# Mutating a minibinder against a PIN domain-containing protein

The target is a PIN domain-containing protein from Gammaproteobacteria.

Target sequence: MNLVVDASVALKWFFREREDEDDVEPALALLADIGNDHCRLWQPPHFLAEVAAVLAREKPEAARDDLTDLRLLQWQIVDNQFTYELAIDLSIRLRHHLFDTLYHAAAMRTGDAILVTADETYFNKARHLGGIVLLSDFPQSLP

Starting minibinder: MKKAKEIFKAYKEEFKEELKEKKKDPEYTMLFTLFEIIEKNGINDKKFERIKRRLEKLSKKNPKFYKKFKKLIK

Computed backbone of the complex, before any changes:
């Protein structure tokens, strides 16, 4: 299965100990599926920077170690012109900022890939287009 | 003398037994996933040292595990 995850999902892996962090259990289940090769991960180029910016602000002491752990997942980069054109179209049609629509466009341009997101605002705007699922609705264990 | 790959596998198996009792603990789940990713990607000295550091950090929260871990990291 081909997946894109946005920063909202990945950050749950690194704020997993916080009592107010929602959906940690499904986020960790997804991480295990990626680690077991049940899922192949594809990402737009800004993914690492977006996660790093939050880590640097919210947990500066652990940010470098967490970023190094994230890179162990090893994903394919999606940066072709057609993906950017689709992301721009989504941004205009949905009235939503480009950095979020890039994740969805990367999924839509990558075979049968699906974006897994914890961002309910974007999900509600974009669900009618397909290729997107809420983390809370994603299967916690693949067969 | 064991090869680094054999030592890594012994660490993974010992940690897997600890995980059975801690399967709801996010830190144990995260660390076991890192073991699996590193095993898949290819074990090298840098990645193995990273696992050792994470085991040491986790061991401070669990003194019984710390004793087991010390035996394995020698």
């Amino acid at each position: 299965m081909n997946l894109v995850v946005d920063a909202s999902v990945a950050l749950k892996w690194f704020f997993r100990e916080r009592e107010d962090e929602d959906d940690v259990e499904p986020a960790l289940a997804l991480l295990a599926d990626i680690g077991n090769d049940h899922c192949r991960l594809w990402q737009p180029p800004h993914f690492l920077a977006e996660v790093a910016a939050v880590l640097a602000r919210e947990k500066p002491e652990a940010a470098r170690d967490d970023l190094t752990d994230l890179r162990l997942l090893q994903w394919q980069i999606v940066d072709n012109q057609f993906t950017y054109e689709l992301a721009i179209d989504l941004s205009i049609r949905l009235r939503h900022h480009l950095f979020d629509t890039l994740y969805h466009a990367a999924a839509m341009r990558t075979g049968d890939a699906i974006l897994v997101t914890a961002d309910e605002t974007y999900f509600n705007k974009a669900r009618h287009l397909g290729g997107i699922v809420l983390l809370s609705d994603f299967p916690q264990s693949l067969p | 003398m064991k090869k680094a790959k054999e030592i890594f596998k012994a660490y993974k198996e010992e940690f897997k037994e600890e995980l059975k009792e801690k399967k709801k603990d996010p830190e144990y789940t995260m660390l076991f996933t890192l073991f699996e990713i590193i095993e898949k990607n290819g074990i090298n000295d840098k990645k193995f040292e990273r696992i050792k550091r994470r085991l040491e950090k986790l061991s401070k929260k669990n003194p019984k595990f710390y004793k087991k871990f010390k035996k394995l990291i020698k």

All structures and binding outcomes here are computed predictions, not laboratory measurements.

## p.Glu27Asp + p.Arg50Lys

The variant p.Glu27Asp + p.Arg50Lys ranks lower than the starting design, our initial template. In the template, binder Glu27 forms a salt bridge with target Arg16, and binder Arg50 pairs with target Asp65 and Asp69. Both mutations keep the charge but shorten the reach, which may matter, though the variant has no reliable pose to inspect.

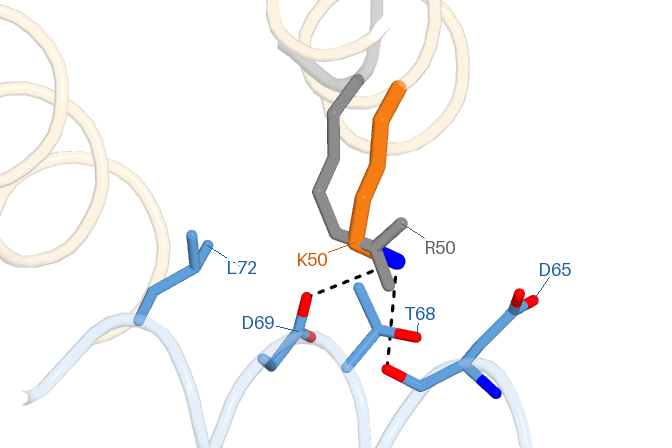
Binder p.Arg50Lys near target Asp65, Thr68, Asp69 and Leu72, with the old side chain gray, the new one orange and target residues blue. The close-ups each come from a single predicted structure, whose polar contacts are dashed; the text follows the consensus of the predictions, so the two can differ.

## p.Glu36Gln

With p.Glu36Gln, computed binding goes up sharply. On the binder's second helix, Glu36 only grazes target Asn36, whereas glutamine hydrogen-bonds to it and rests against target Gly35. A neutral amide can both donate and accept hydrogen bonds, and probably sits more comfortably near the target's acidic Asp37. This variant becomes the template.

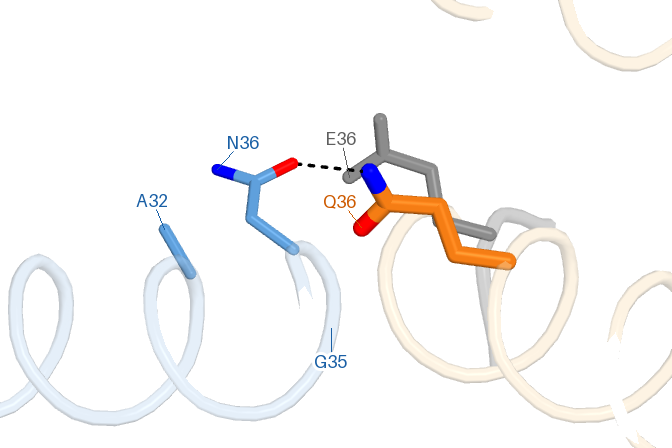
Binder p.Glu36Gln beside target Ala32, Gly35 and Asn36.

## p.Glu17Lys + p.Thr29Ser + p.Gln36Met + p.Arg53Lys

Together, p.Glu17Lys + p.Thr29Ser + p.Gln36Met + p.Arg53Lys rank far worse. The pose shifts, binder Met36 lacks the hydrogen bond to target Asn36, and binder Ser29 loses most of threonine's contact with target Leu28 and Leu31. These losses seem likelier causes than binder position 17, which has no stable target contact, or Lys53, which still pairs with target Asp65.

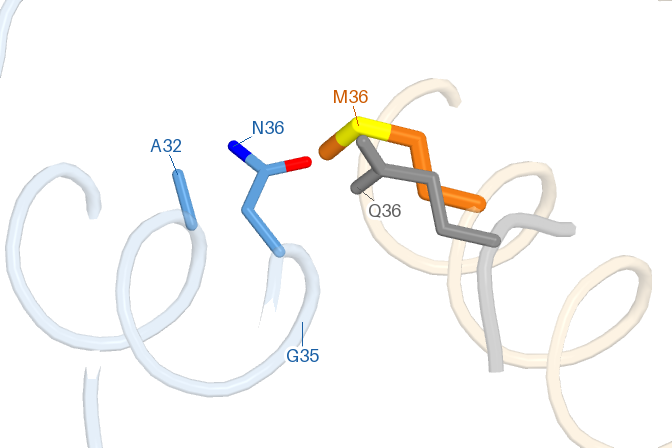
Binder p.Gln36Met with target Ala32, Gly35 and Asn36.

## p.Leu34Arg + p.Gln36His + p.Asn41Ser + p.Lys57Arg

The set p.Leu34Arg + p.Gln36His + p.Asn41Ser + p.Lys57Arg is predicted to impair binding severely. It puts a charge where binder Leu34 meets target Asp69 and Leu72, and replaces the hydrogen-bond partners of target Asn36 and Gln74. Without a dependable pose, the blame cannot be divided.

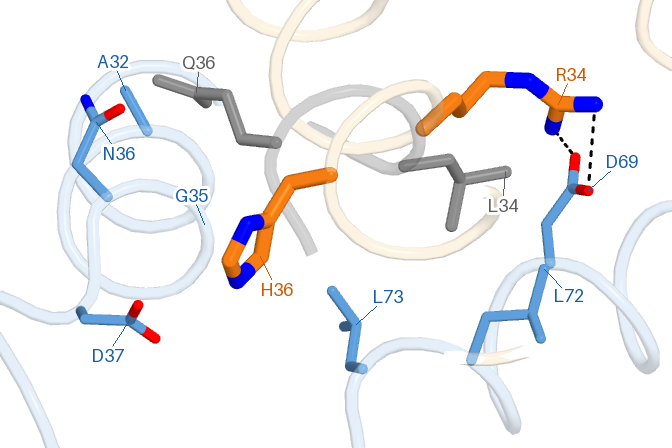
Binder p.Leu34Arg + p.Gln36His near target Gly35, Asn36, Asp69 and Leu72.

## p.Ile37Trp

On its own, p.Ile37Trp ranks far lower. Binder Ile37 lies against target Leu73. Tryptophan keeps that contact and extends to target Gln74, but the hydrogen bond from binder Asn41 to Gln74 disappears. The large ring may be crowding its neighbor one helical turn away.

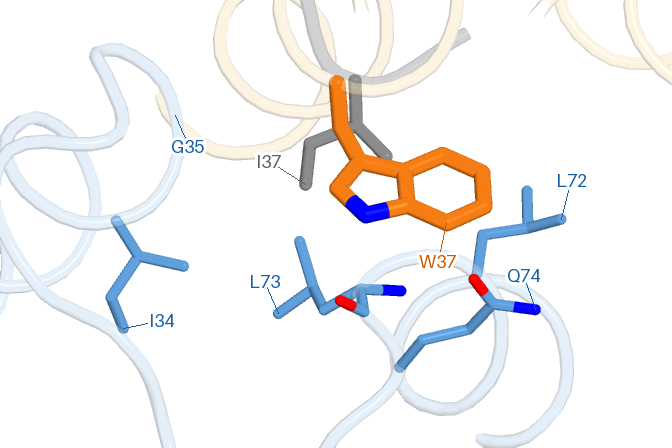
Binder p.Ile37Trp beside target Leu72, Leu73 and Gln74.

## p.Pro26Ala + p.Leu34Tyr

Computed binding goes down steeply with p.Pro26Ala + p.Leu34Tyr. In the template, binder Pro26 nestles against target Trp13 and Leu28. Alanine offers less nonpolar surface there, and tyrosine may be too large for leucine's place by target Leu72. Both ideas are tentative, since the variant's placement is uncertain.

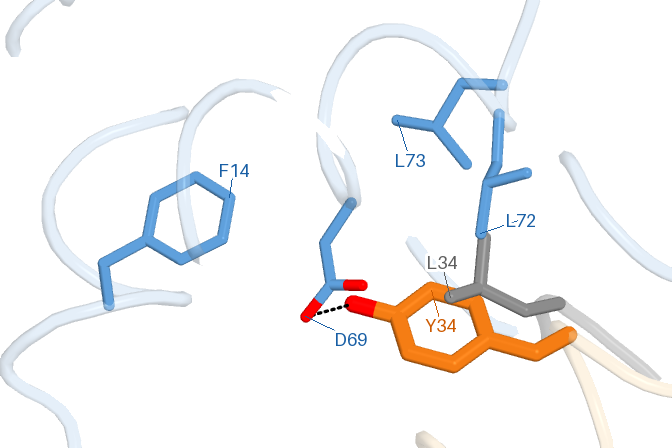
Binder p.Leu34Tyr with target Phe14, Asp69, Leu72 and Leu73.

## p.Leu34Gln + p.Ile37Trp

The pair p.Leu34Gln + p.Ile37Trp ranks much worse. It replaces the aliphatic side chains facing target Leu72 and Leu73, and no trustworthy pose emerges. Tryptophan is already costly alone, so this says little about the glutamine.

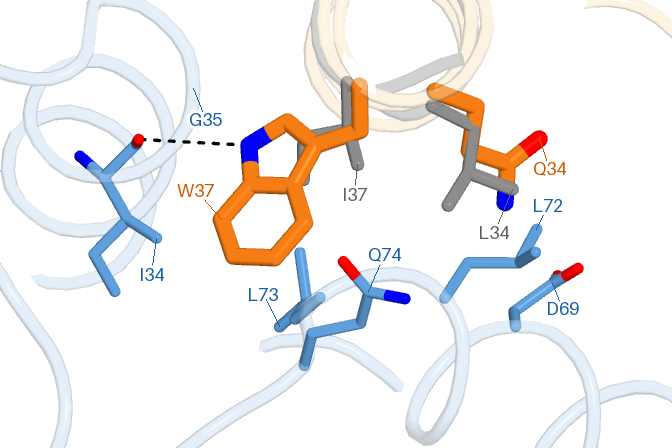
Binder p.Leu34Gln + p.Ile37Trp near target Asp69, Leu72, Leu73 and Gln74.

## p.Arg54Pro

The mutation p.Arg54Pro is predicted to impair binding greatly. Arg54, on the binder's third helix, forms a salt bridge with target Asp69. Proline removes the charge and, lacking a backbone amide hydrogen, may also disrupt the helix. The modelled complex is too uncertain to separate these effects.

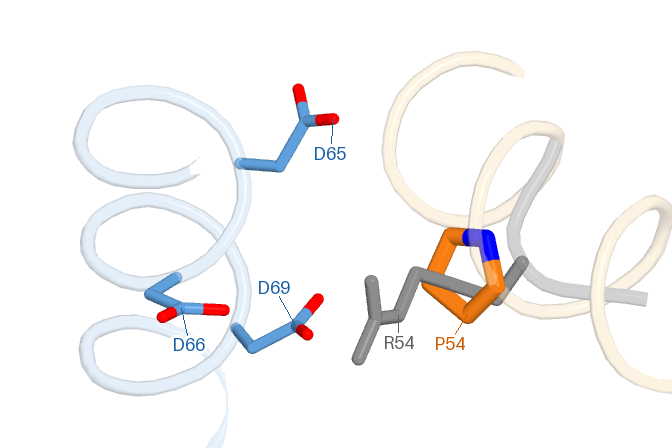
Binder p.Arg54Pro opposite target Asp65, Asp66 and Asp69.

## p.Lys40Arg + p.Arg50His

The variant p.Lys40Arg + p.Arg50His ranks higher. Binder Arg40 keeps lysine's salt bridge to target Asp37 and adds hydrogen bonds to the target backbone at Ile34 and Gly35, as its broad guanidinium group allows. Binder His50 gives up arginine's salt bridges but hydrogen-bonds to target Asp69 and lies against Thr68 and Leu72. Either mutation could supply the gain, and both enter the template.

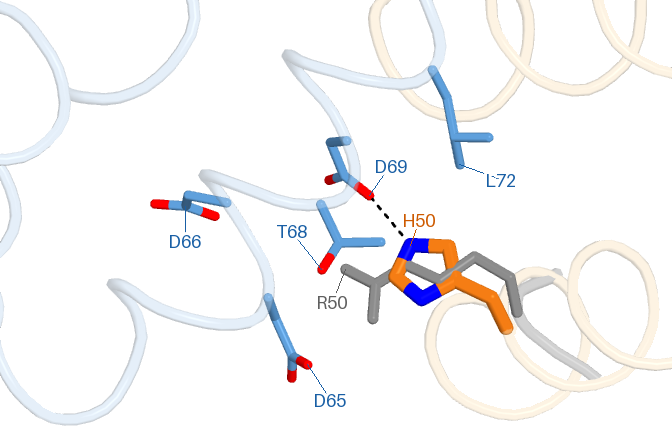
Binder p.Arg50His with target Asp65, Thr68, Asp69 and Leu72.

## p.Leu34Arg + p.His50Phe + p.Arg54His + p.Lys61Arg

With p.Leu34Arg + p.His50Phe + p.Arg54His + p.Lys61Arg, computed binding goes far down. The binder shifts, and its Arg34 reaches the backbone of target Arg71 and Leu72. Binder Phe50 cannot hydrogen-bond to target Asp69. Binder His54 does, but loses arginine's salt bridges to target Asp65, Asp66 and Asp69, probably leaving that acidic patch poorly matched.

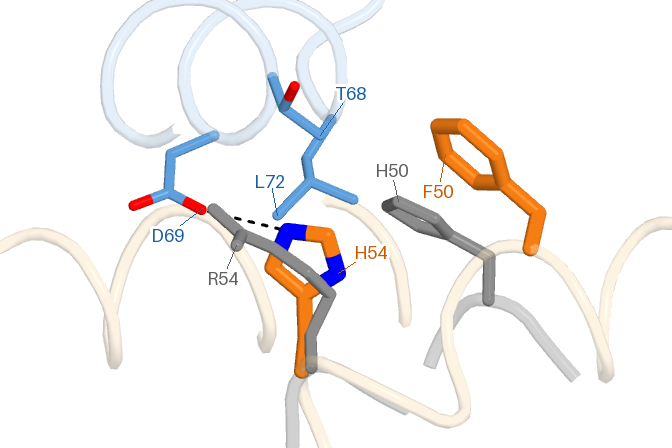
Binder p.His50Phe + p.Arg54His near target Thr68, Asp69 and Leu72, with the old binder overlaid on the new pose.

## p.Glu27Asp + p.Leu34Phe + p.Arg53Glu + p.Arg54Tyr

The combination p.Glu27Asp + p.Leu34Phe + p.Arg53Glu + p.Arg54Tyr ranks far lower. The template's Arg53 and Arg54 both pair with the target's acidic patch. Reversing one charge and removing the other plausibly turns attraction into repulsion, although there is no credible pose to confirm it.

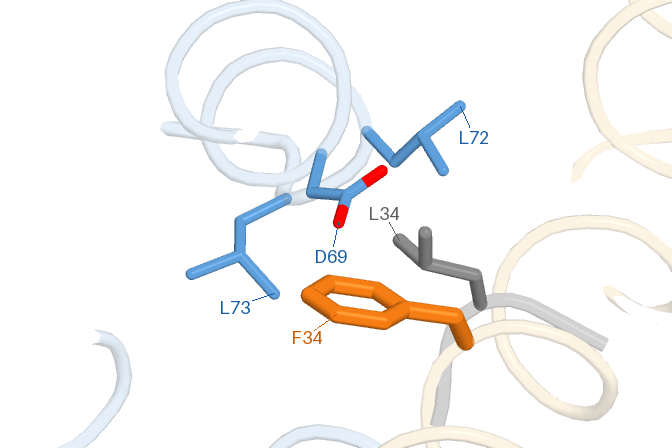
Binder p.Leu34Phe beside target Asp69, Leu72 and Leu73.

## p.Lys24His + p.Met30Arg + p.Arg40Leu + p.Lys57Arg

Introducing p.Lys24His + p.Met30Arg + p.Arg40Leu + p.Lys57Arg is predicted to impair binding heavily. Binder Met30 normally sits among target Trp13, Phe14, Leu31, Asp69 and Leu73, a mostly hydrophobic setting that probably disfavors arginine. Binder Leu40 also lacks the charge to pair with target Asp37. The variant cannot be placed reliably, so its contacts are unknown.

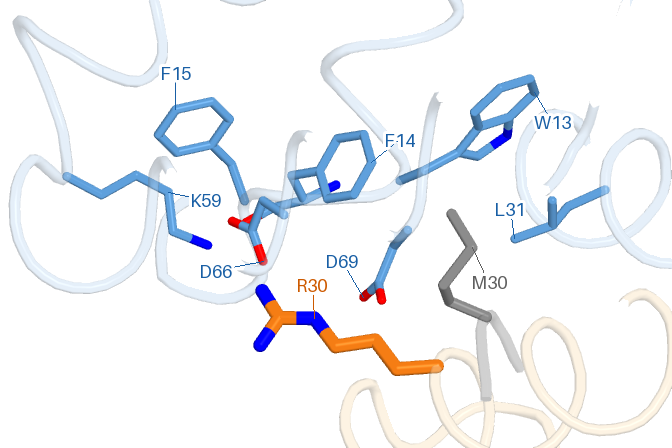
Binder p.Met30Arg near target Trp13, Phe14, Leu31 and Asp69, with the variant overlaid on the template's pose.

## p.His50Asn + p.Arg54Lys

The pair p.His50Asn + p.Arg54Lys ranks much worse. Binder Asn50 loses histidine's contacts with target Thr68 and Leu72 and its hydrogen bond to Asp69. Binder Lys54 still pairs with target Asp65 and Asp69, but not Asp66. Keeping the positive charge is apparently not enough here.

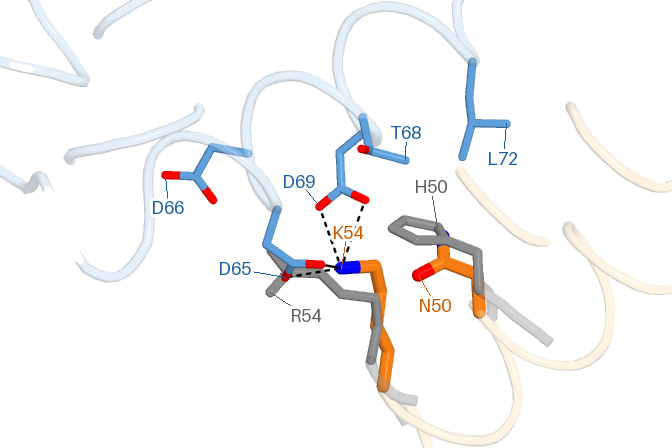
Binder p.His50Asn + p.Arg54Lys with target Asp65, Asp66, Thr68, Asp69 and Leu72.

## p.Thr29Asn + p.Leu34Val

Computed binding stays about level with p.Thr29Asn + p.Leu34Val. Binder Asn29 keeps contact with target Leu28 but not Leu31, while binder Val34 keeps target Asp69 but not Leu72. Binder Ile37 now reaches that Leu72, perhaps compensating. The template is unchanged.

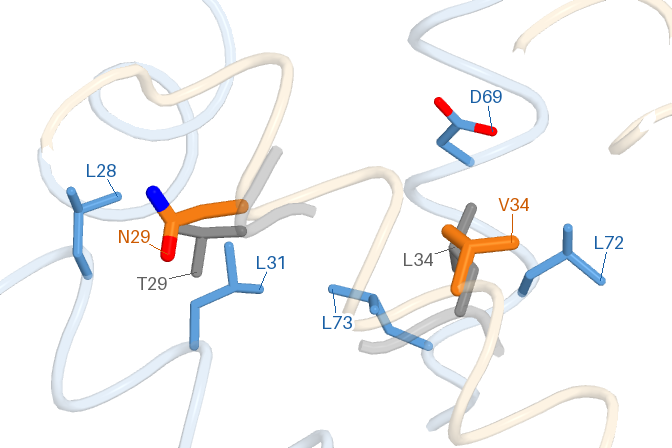
Binder p.Thr29Asn + p.Leu34Val near target Leu28, Leu31, Asp69 and Leu72.

## p.Arg40Ser

The single mutation p.Arg40Ser sends computed binding sharply down. Serine hydrogen-bonds to target Asp37 but loses the salt bridge and the bonds to the target backbone. Far along the helix, binder Pro26 also leaves target Trp13 and Leu28, suggesting that Arg40 helps seat the whole helix.

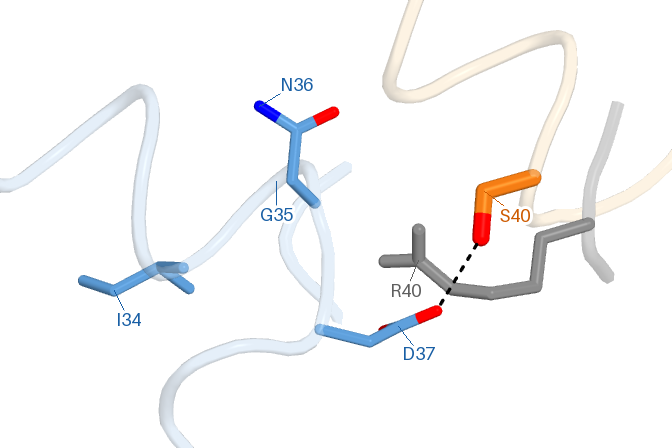
Binder p.Arg40Ser beside target Ile34, Gly35, Asn36 and Asp37.

## p.Pro26Ser + p.Arg54Phe

The variant p.Pro26Ser + p.Arg54Phe ranks far lower. Binder Ser26 touches target Arg16 and Leu28 but lacks proline's contact with Trp13. Binder Phe54 leans on target Asp69 with no charge to offer, and binder Met30 loses target Asp69 and Leu73. Both mutations may contribute.

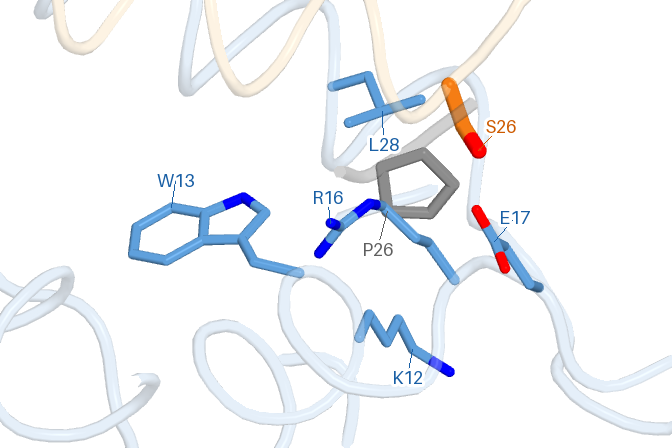
Binder p.Pro26Ser with target Trp13, Arg16 and Leu28.

## p.Tyr11Ile + p.Ile37Val + p.Arg53Lys + p.Lys61Glu

The set p.Tyr11Ile + p.Ile37Val + p.Arg53Lys + p.Lys61Glu is predicted to improve binding. Binder Lys61 sits near the similarly charged target Arg16, and glutamate turns that encounter into a salt bridge. This is a plausible source of the gain, though no variant isolates it. Binder Val37 and Lys53 preserve contacts with target Leu73 and Asp65, respectively, while binder position 11 makes no lasting target contact. All four mutations join the template.

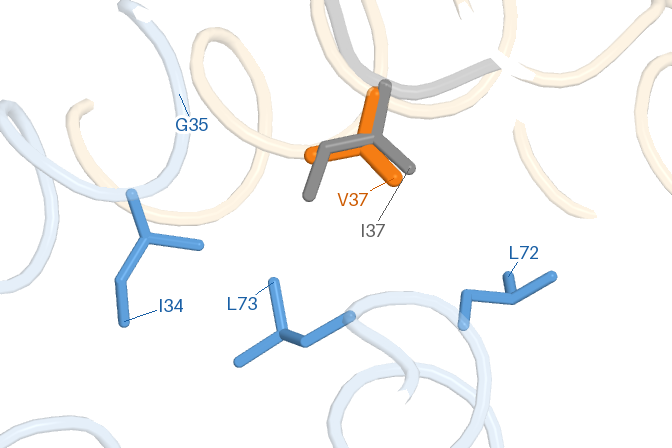
Binder p.Ile37Val near target Ile34, Gly35, Leu72 and Leu73.

## p.Thr29Asn

Made alone, p.Thr29Asn ranks far worse. Asparagine again loses target Leu31, perhaps for want of threonine's methyl group. This time binder Val37 also leaves target Leu73, and binder Glu61 parts from target Arg16. The same mutation is tolerated alongside p.Leu34Val in the earlier template, so its cost seems to depend on the surrounding sequence.

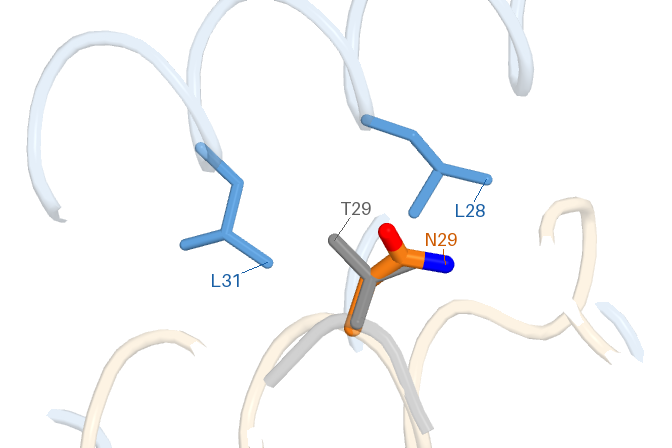
Binder p.Thr29Asn beside target Leu28 and Leu31.

## The resulting design

The best design carries p.Tyr11Ile + p.Glu36Gln + p.Ile37Val + p.Lys40Arg + p.Arg50His + p.Arg53Lys + p.Lys61Glu. It ranks far higher than the start, and its interface is predicted with confidence.

Final sequence: MKKAKEIFKAIKEEFKEELKEKKKDPEYTMLFTLFQVIERNGINDKKFEHIKKRLEKLSKENPKFYKKFKKLIK

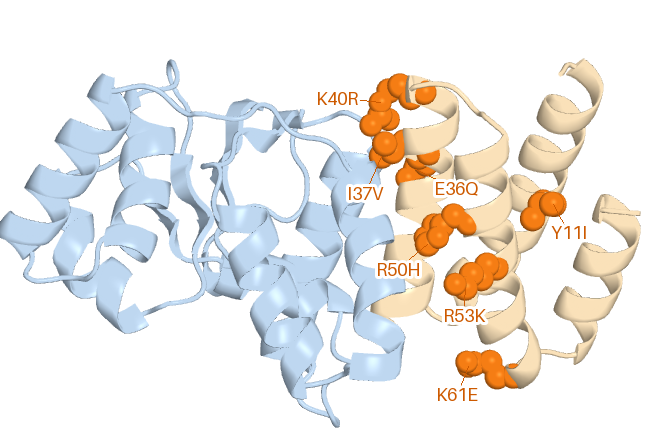
The final complex, with the target pale blue, the binder pale orange and side chains that differ from the start as orange spheres.

## What this target wants from a binder

On the binder's second helix, the predictions favor a largely nonpolar stripe of modest size. Pro26 and Met30 cover the area around target Trp13, Thr29 and Thr33 meet target Leu31, and Leu34 and Val37 face target Leu72 and Leu73. Toward the helix's end, they favor hydrogen bonding: a neutral Gln36 for target Asn36, Asn41 for target Gln74, and a long, positive Arg40 for target Asp37 and the nearby backbone.

On the third helix, they favor charges matched to their local partners. Binder Lys53, Arg54 and Lys57 face the acidic patch of target Asp65, Asp66 and Asp69, while binder Glu61 answers target Arg16. Binder His50 combines ring contact with a hydrogen bond to target Asp69.

The clearest things to avoid in the binder, each predicted to be costly alone, are tryptophan at 37, serine at 40, proline at 54, glutamate at 36 and, in the final sequence, asparagine at 29. Variants with several mutations also argue, less directly, against charge at 30, bulky or charged side chains at 34, and replacing Pro26 or Arg54.